Interviewer: The target is bacterial 50S ribosomal protein L32: MPRKKRAKSKLGKDKRRKHRHWQVTVFYNDGERFARVYIDRDKAQRFAGRQKRSPVVRSARILEVN

The starting antibody Fv, numbered sequentially along each chain, is: VH: QVQLVQSGAEVKKPGSSVKVSCKASGYTFTDGFYSWVRQAPGQGLEYLGYIFASDGLTNYNEKFKGRVTITADKSTSTAYMELSSLRSEDTAVYYCARFDSLTSTGKPKDVWGQGTMVTVSS VL: DVVMTQSPLSLPVTLGQPASISCRSSQSLLGENGKIYLNWFQQRPGQSPRRLIYKASRRASGVPDRFSGSGSGTDFTLKISRVEAEDVGVYYCMQNYTKASTFGQGTKLEIK

Predicted complex (target, then binder):
């Protein structure tokens, strides 16, 4: 199972800063989903790429969230 | 209420193509994975593939690669399945389905279209 | 490509008696996340298929408790403890371990 909690980063310690946030949502073959939020788009893309290599992952989607 | 409504029955000649539509309602279309399953008369279920409406990502049963194309139109909340180079053995009911819906307790909440009969004959 | 093989393909059963259907996959359906990607569907005459069992052993909403699923890895079983007239139809196992799913050939359950 991928980790379900949000990554612990500087974002989690300073809620007042206005950063672009990137939510990666992982869609499993059985309809379940898991989400993780990043402030670094490149890290979000790398996580999504690793997830897509799993046979039980149908897709991983990155959306900007605030 | 989530519904999938398919286009009507079709009669086709060998060598032609068919494109079946599947309109979704009561749903966020772009979050959906739309699957296509067929069933020849008196035969079992056969999975063709799916599309993720959000980004257009498709996956096909390799038996049908090269003949099947699955697309989605976000503006009309409609998925399509096109099967080319039709043969008599492609005569079947074609279903669209959404398997990725879950109840609040995480149980499957599948939705099936009504099916579209495609008959291939000379 | 994951091949799903059911047995028997035809299953005549006396009303009120148990029924058992086997399904074997050509590879393990156990994911790294501990989930088993095996499902059972029922198709009653003239109807669309209906999911009965997911994750090998869990009943979908509204499925009677006389239906049970078991197994892990590559060998799976669907059991009906007491067959009722409404259980007539064709039963399919389906793997969703790979992105493109595959069905077994189906088992036609009939009352004899």
């Amino acid at each position: 199972m991928p980790r379900k909690k949000r990554a612990k980063s500087k974002l989690g310690k300073d809620k007042r800063r206005k950063h672009r946030h990137w939510q990666v949502t992982v869609f499993y073959n059985d309809g379940e989903r898991f989400a993780r939020v990043y402030i670094d788009r490149d890290k979000a893309q790398r996580f999504a790429g690793r997830q897509k290599r799993s046979p039980v992952v149908r897709s991983a989607r990155i959306l900007e969230v605030n | 209420q989530v519904q999938l409504v398919q286009s009507g029955a079709e009669v086709k000649k060998p060598g032609s193509s068919v494109k079946v539509s599947c309109k979704a309602s009561g749903y966020t279309f772009t979050d959906g994975f739309y699957s296509w399953v067929r069933q020849a008369p008196g035969q079992g279920l056969e999975y063709l593939g799916y599309i993720f409406a959000s980004d257009g990502l498709t996956n096909y049963n390799e038996k049908f690669k090269g003949r099947v194309t699955i697309t989605a139109d976000k503006s009309t909340s409609t998925a399509y399945m096109e099967l080319s180079s039709l043969r008599s053995e492609d005569t079947a009911v074609y279903y669209c389905a959404r398997f990725d819906s879950l109840t609040s307790t995480g149980k499957p909440k599948d939705v099936w279209g009504q099916g579209t009969m495609v008959t291939v004959s000379s | 490509d994951v091949v799903m093989t059911q047995s028997p393909l035809s299953l005549p059963v006396t009303l009120g008696q148990p029924a058992s259907i086997s399904c074997r996959s050509s590879q393990s359906l156990l994911g790294e996340n501990g989930k088993i990607y095996l499902n059972w569907f029922q198709q009653r005459p003239g109807q669309s298929p209906r999911r009965l069992i997911y994750k090998a052993s869990r009943r979908a909403s509204g499925v009677p408790d006389r239906f049970s699923g078991s197994g892990s890895g590559t060998d799976f079983t669907l059991k009906i403890s007491r067959v009722e007239a409404e259980d007539v139809g064709v039963y399919y196992c389906m793997q969703n371990y790979t992105k493109a799913s595959t069905f077994g050939q189906g088992t036609k359950l009939e009352i004899k």

Designer: All structures and binding effects here are computed, not measured.

Interviewer: The first mutant is VH D31Y + VL Y37W. VH D31 forms a salt bridge with target R61, and VL Y37 rests against target N29, D30 and V56. Gain, loss or no change?

Designer: A predicted gain, so both edits enter the parent sequence. VH Y31 trades the salt bridge for a backbone hydrogen bond to target R33, while VL W37 keeps the same neighbours. Its broader ring may cover them better, though either edit could be responsible.

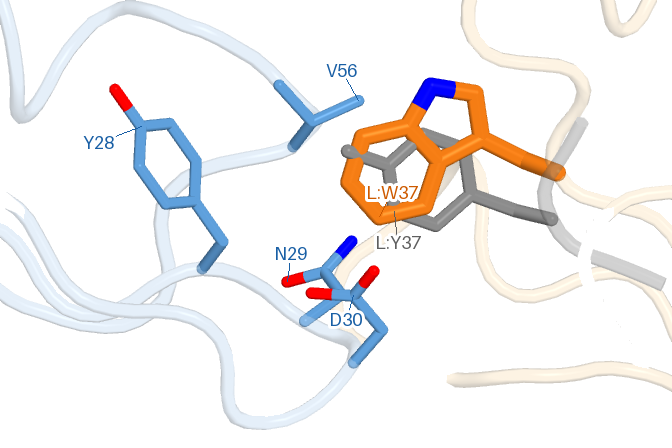
VL Y37W, with the old side chain gray, the new one orange, and target Y28, N29, D30 and V56 blue. Dashes in these pictures mark polar contacts in a single prediction; the discussion ignores those that don't recur across predictions.

Interviewer: Next is VH Y31D + VL N96T. The old residues make backbone hydrogen bonds to target R33 and N29, respectively. Does this improve or worsen binding?

Designer: It improves predicted binding, and both edits stay. The restored VH D31 keeps the backbone bond and pairs with target R33 and R61, arginines that suit a carboxylate. VL T96 keeps its bond too and fits against target N29 and D30, probably helped by its compact, branched shape.

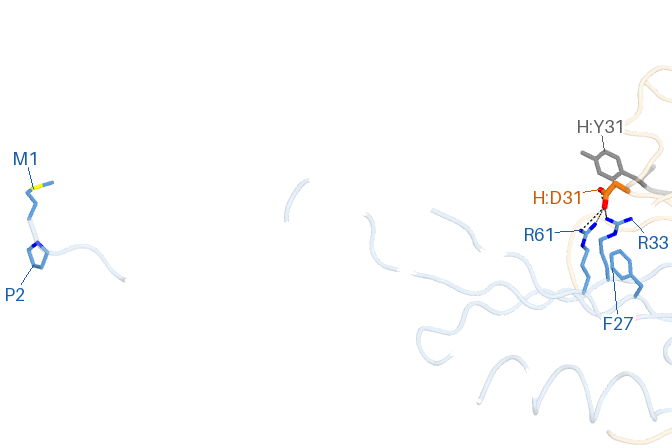
VH Y31D with target F27, R33 and R61.

Interviewer: VH D100 forms a salt bridge with target R33, while VL E32 has no lasting contact. Does VH D100S + VL E32Q make a better binder?

Designer: No, it is predicted to be worse. VH S100 touches target G31 and bonds to its backbone, but VH S101 loses its own bond there. VL Q32 remains uninvolved, so losing the charge pair is the likelier cause.

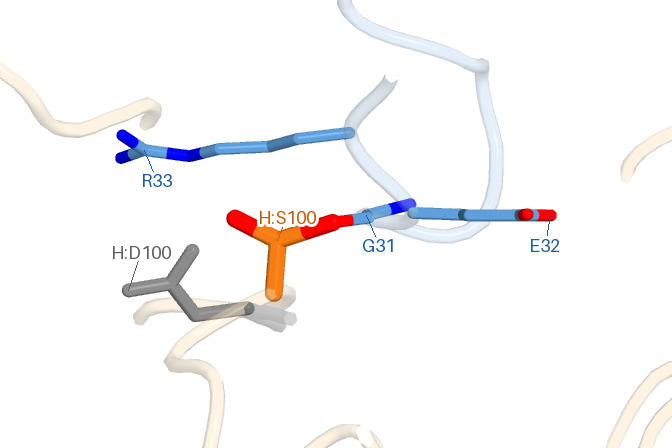
VH D100S with target G31, E32 and R33.

Interviewer: What is the expected effect of VH S104D + VL W37Y? VH S104 grazes target R33 and F34, and VL W37 now lies against target Y28, D30 and V56.

Designer: It is expected to diminish binding greatly. VH D104 finds no steady partner here. VL Y37 loses target Y28, and hydrogen bonds from VH S101, VL R51 and VL T96 disappear. The smaller ring may support this patch less well, but this mutant cannot separate the edits.

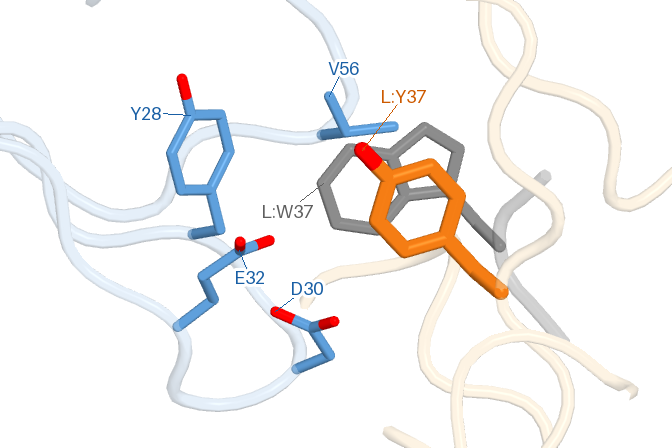
VL W37Y with target Y28, D30, E32 and V56.

Interviewer: VH S104N + VL K55H changes that same serine and a lysine that forms salt bridges with target D30 and E32. Is it a stronger partner than the parent sequence?

Designer: No, a weaker one in the predictions. VH N104 makes no lasting contact, and VL H55 only touches and hydrogen-bonds to target E32. Histidine is shorter and mostly neutral, so it probably serves this acidic pair poorly.

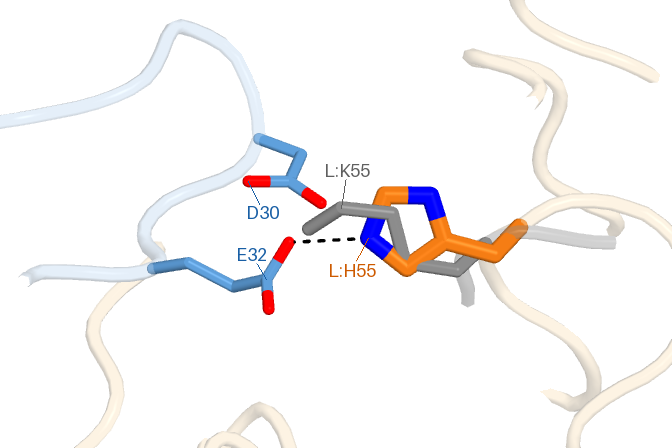
VL K55H with target D30 and E32.

Interviewer: VH F33 sits against target F27 and R58, while VL K99 skims target N29, S54, P55, V57 and R58. Gain, loss or no change from VH F33G + VL K99G?

Designer: A computed loss. The glycines make only glancing contacts, and VH Y47 loses its hydrogen bond to target R58. New bonds from VH S35 to target R58 and VH D55 to target S59 apparently cannot make up for the missing side chains.

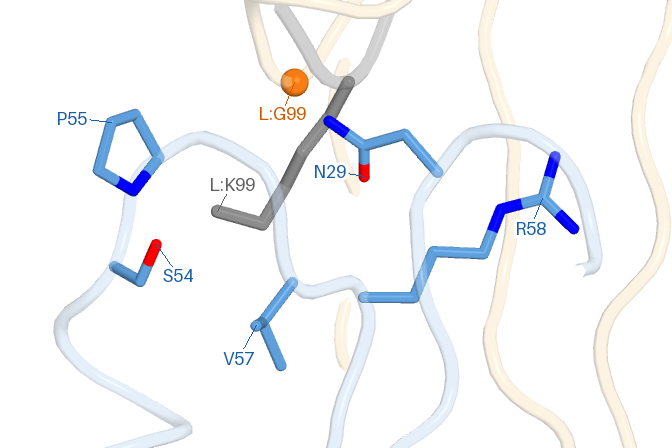
VL K99G with target N29, S54, P55, V57 and R58.

Interviewer: VH Y50 leans on target R58, and VL N39 just reaches target D30. Does VH Y50L + VL N39I improve or worsen binding?

Designer: It worsens modelled binding. VH L50 still meets target R58 and VL I39 presses on target D30, but VH Y47 and VH S101 lose their hydrogen bonds. Purely aliphatic side chains may be poor company for these charged residues.

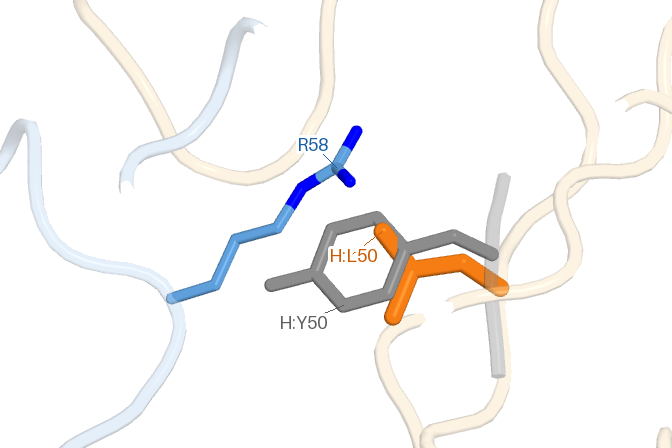
VH Y50L with target R58.

Interviewer: Does VL W37L + VL T98M make a better binder? The tryptophan covers target Y28, D30 and V56, and the threonine makes a backbone hydrogen bond to target N29.

Designer: No, it is predicted to be much worse. The complex has no reliable modelled arrangement, so there are no new contacts to interpret. Losing the broad aromatic surface is a plausible cause, but only a guess.

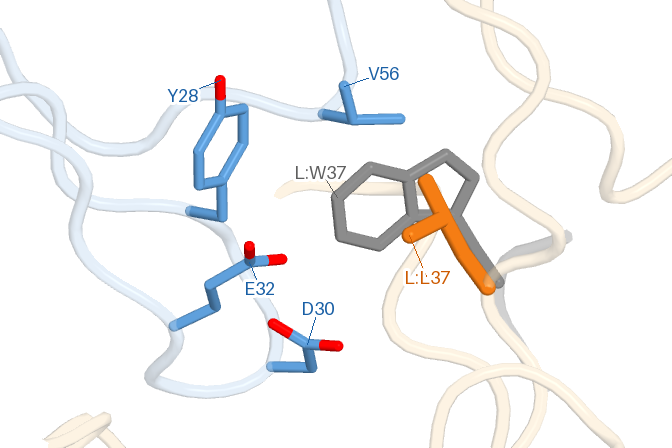
VL W37L laid onto the earlier design's pose, with target Y28, D30, E32 and V56.

Interviewer: VH L57K + VL W37Y replaces that tryptophan along with a leucine that brushes target R58 and S59. What effect is expected?

Designer: Binding is expected to fall sharply. VH K57 has no stable contact. VL Y37 again misses target Y28, and the backbone bond to target N29 passes from VL T96 to VL Y97. The same shift accompanies the earlier VL W37Y mutant, which points toward the tyrosine.

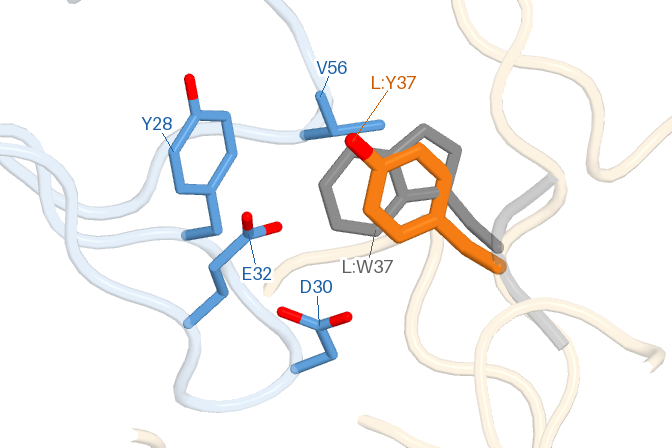
VL W37Y with target Y28, D30, E32 and V56.

Interviewer: VH S104 lightly touches target R33 and F34, and VL T98 has its backbone bond to target N29. Does VH S104D + VL T98Q give the target a stronger partner?

Designer: Yes, a stronger one by prediction, and it becomes the parent sequence. VH D104 hydrogen-bonds to target Q23 and pairs backbone to backbone with target F34 and A35. Nearby, VH D100 and VH S101 settle against target R33, and VH T105 against target F34. VL Q98 keeps the backbone bond.

The VH CDR3 loop seems to gain by lying along a target strand, though neither edit is tested alone. This also suggests that the earlier loss with VH S104D owes more to its companion, VL W37Y.

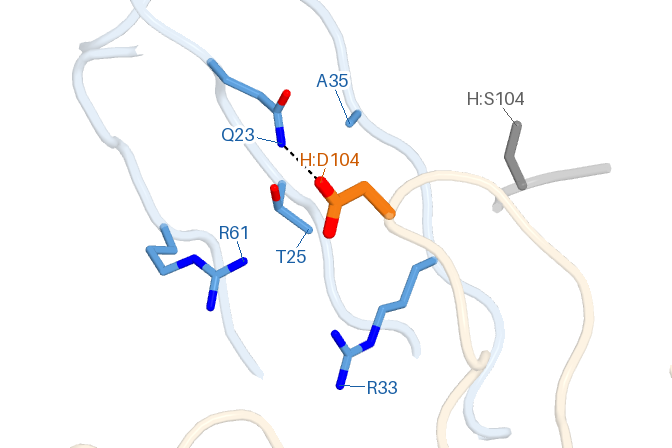
VH S104D, with the old binder laid onto the new pose, beside target Q23, T25, R33, A35 and R61.

Interviewer: VH F99 grazes target D30 and G31. VL T96 nestles against target N29 and D30, with a backbone bond to the former. Gain, loss or no change from VH F99W + VL T96L?

Designer: A large predicted loss. VL L96 keeps those contacts, and VH W99 adds only faint ones with target N29 and R58. However, VH D104 loses its bonds to target Q23 and F34. The extra bulk may push VH CDR3 out of position.

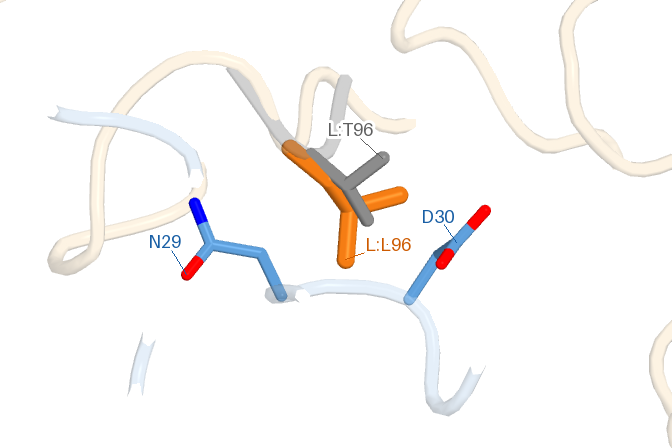
VL T96L with target N29 and D30.

Interviewer: VH K109T + VL T96L changes the same threonine, plus a lysine with no steady target contact. Does that improve or worsen binding?

Designer: It worsens computed binding greatly. VH T109 stays uninvolved and VL L96 keeps the local contacts, yet VH S101 loses its hold on target G31 and R33. Leucine is common to both large losses, so this site probably needs something smaller or more polar.

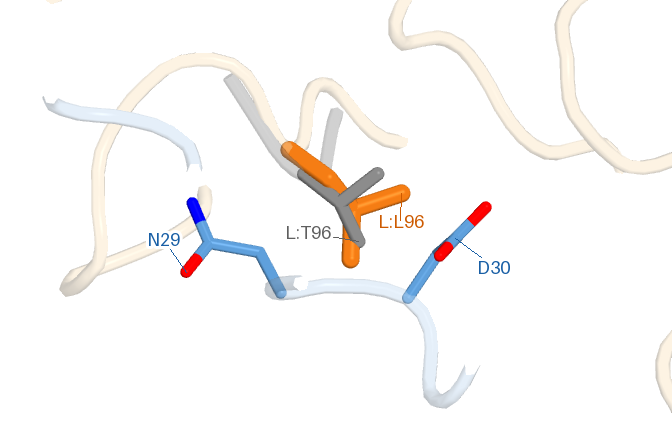
VL T96L beside target N29 and D30.

Interviewer: VH S101 bonds to the backbone of target G31 and touches target R33, while VH D104 bonds to target Q23, F34 and A35. Does VH S101R + VH D104T make a better binder?

Designer: No, a worse one as modelled. Neither new residue holds a contact, and VH T105 lets go of target F34 and A35. A long, positive side chain near target R33 could dislodge the loop, as could losing the aspartate.

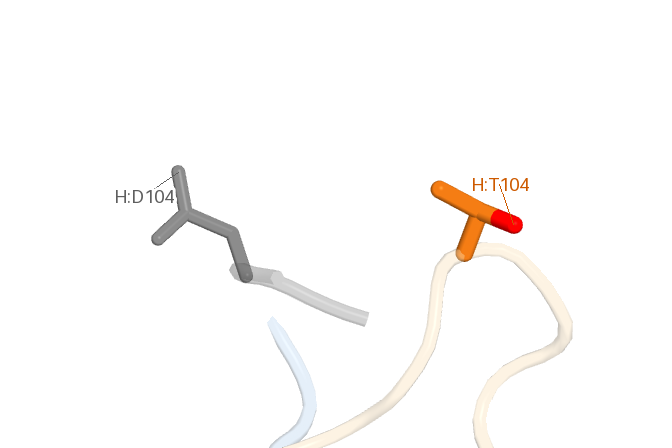
VH D104T, with the old binder laid onto the new pose and no target residue close enough to draw.

Interviewer: What should we expect from VH F99W + VL Q98S? The phenylalanine skims target D30 and G31, and the glutamine has a backbone bond to target N29.

Designer: Diminished binding is expected. VL S98 preserves the bond and VH W99 again touches only lightly, while VH T105 loses target F34 and A35. Both mutants with VH W99 give up part of the strand contact, suggesting the larger ring disturbs the loop.

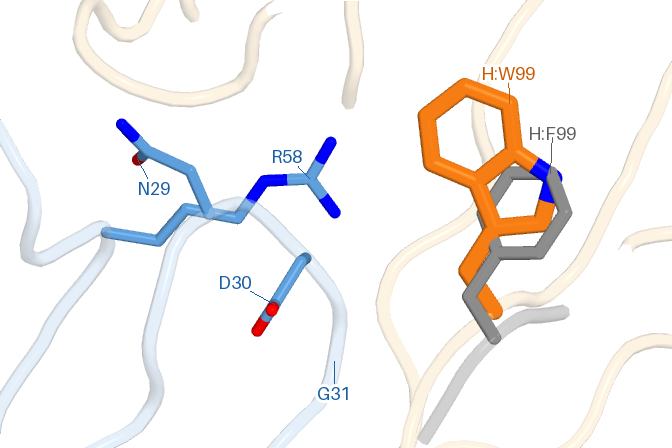
VH F99W with target N29, D30, G31 and R58.

Interviewer: VH F33 lies against target F27 and R58, and VL W37 against target Y28, D30 and V56. Is VH F33D + VL W37Y a stronger partner than the parent sequence?

Designer: No, it is predicted to be far weaker. VH D33 gains a salt bridge with target R58 but leaves target F27. VL Y37 once more loses target Y28, and VH D104 loses its bond to target Q23. Given the other VL W37Y mutants, tyrosine is the main suspect.

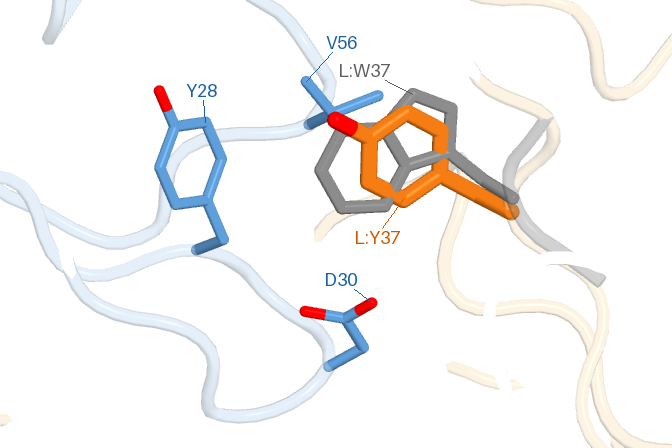
VL W37Y with target Y28, D30 and V56.

Interviewer: VH F33D + VH T103Y replaces that same phenylalanine and a threonine that just reaches target R33. Gain, loss or no change?

Designer: Essentially no predicted change, so the parent sequence stays. VH D33 again pairs with target R58, VH Y103 rests on target R33, and new hydrogen bonds reach target R58 and S59. These may offset the lost contacts with target F27 and Q23 and the looser fit of VH D100 and VH S101 against target R33. Aspartate looks tolerable here, which further implicates VL W37Y in the previous mutant.

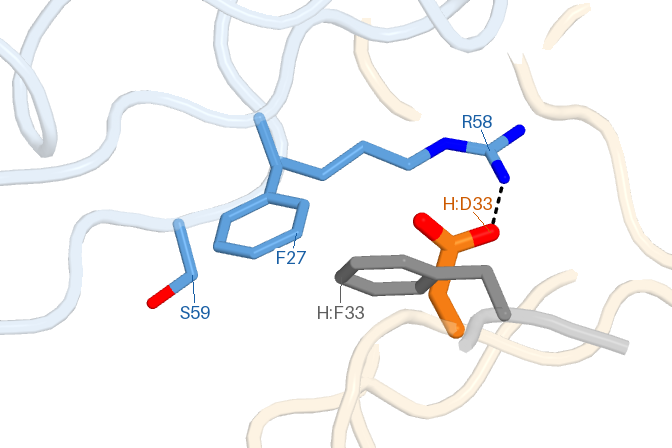
VH F33D with target F27, R58 and S59.

Interviewer: Which design comes out best overall?

Designer: The one carrying VH S104D + VL Y37W + VL N96T + VL T98Q, with VH D31 back as it starts. It is predicted to bind far better than the starting design, with moderate confidence in the modelled interface.

Its sequence is: VH: QVQLVQSGAEVKKPGSSVKVSCKASGYTFTDGFYSWVRQAPGQGLEYLGYIFASDGLTNYNEKFKGRVTITADKSTSTAYMELSSLRSEDTAVYYCARFDSLTDTGKPKDVWGQGTMVTVSS VL: DVVMTQSPLSLPVTLGQPASISCRSSQSLLGENGKIWLNWFQQRPGQSPRRLIYKASRRASGVPDRFSGSGSGTDFTLKISRVEAEDVGVYYCMQTYQKASTFGQGTKLEIK

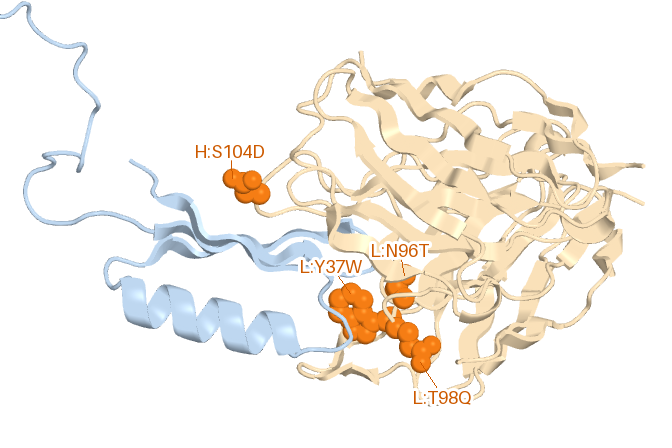
The whole final complex, with the target pale blue, the binder pale orange and side chains that differ from the start as orange spheres.

Interviewer: What does this target want from a binder?

Designer: Around target Y28, N29, D30 and V56, the predictions favor a broad tryptophan at VL 37 and a compact threonine at VL 96. VL Q98 adds a backbone bond that other side chains also allow. They favor matched charges too: VH D31 and VH D100 toward target R33, VH D31 also toward target R61, and VL K55 toward target D30 and E32.

In VH CDR3, they favor a small serine at 101 and aspartate at 104, with the loop pairing along the target backbone at G31, F34 and A35. Aromatic VH F33, Y50 and F52 cover target F27 and R58, although aspartate at VH 33 is tolerated alongside VH T103Y.

They weigh most heavily against smaller residues at VL 37 and leucine at VL 96, and also against extra bulk at VH 99 or 101 and removing the charge at VH 100 or VL 55. Because the edits come in pairs, each single-position preference remains an inference.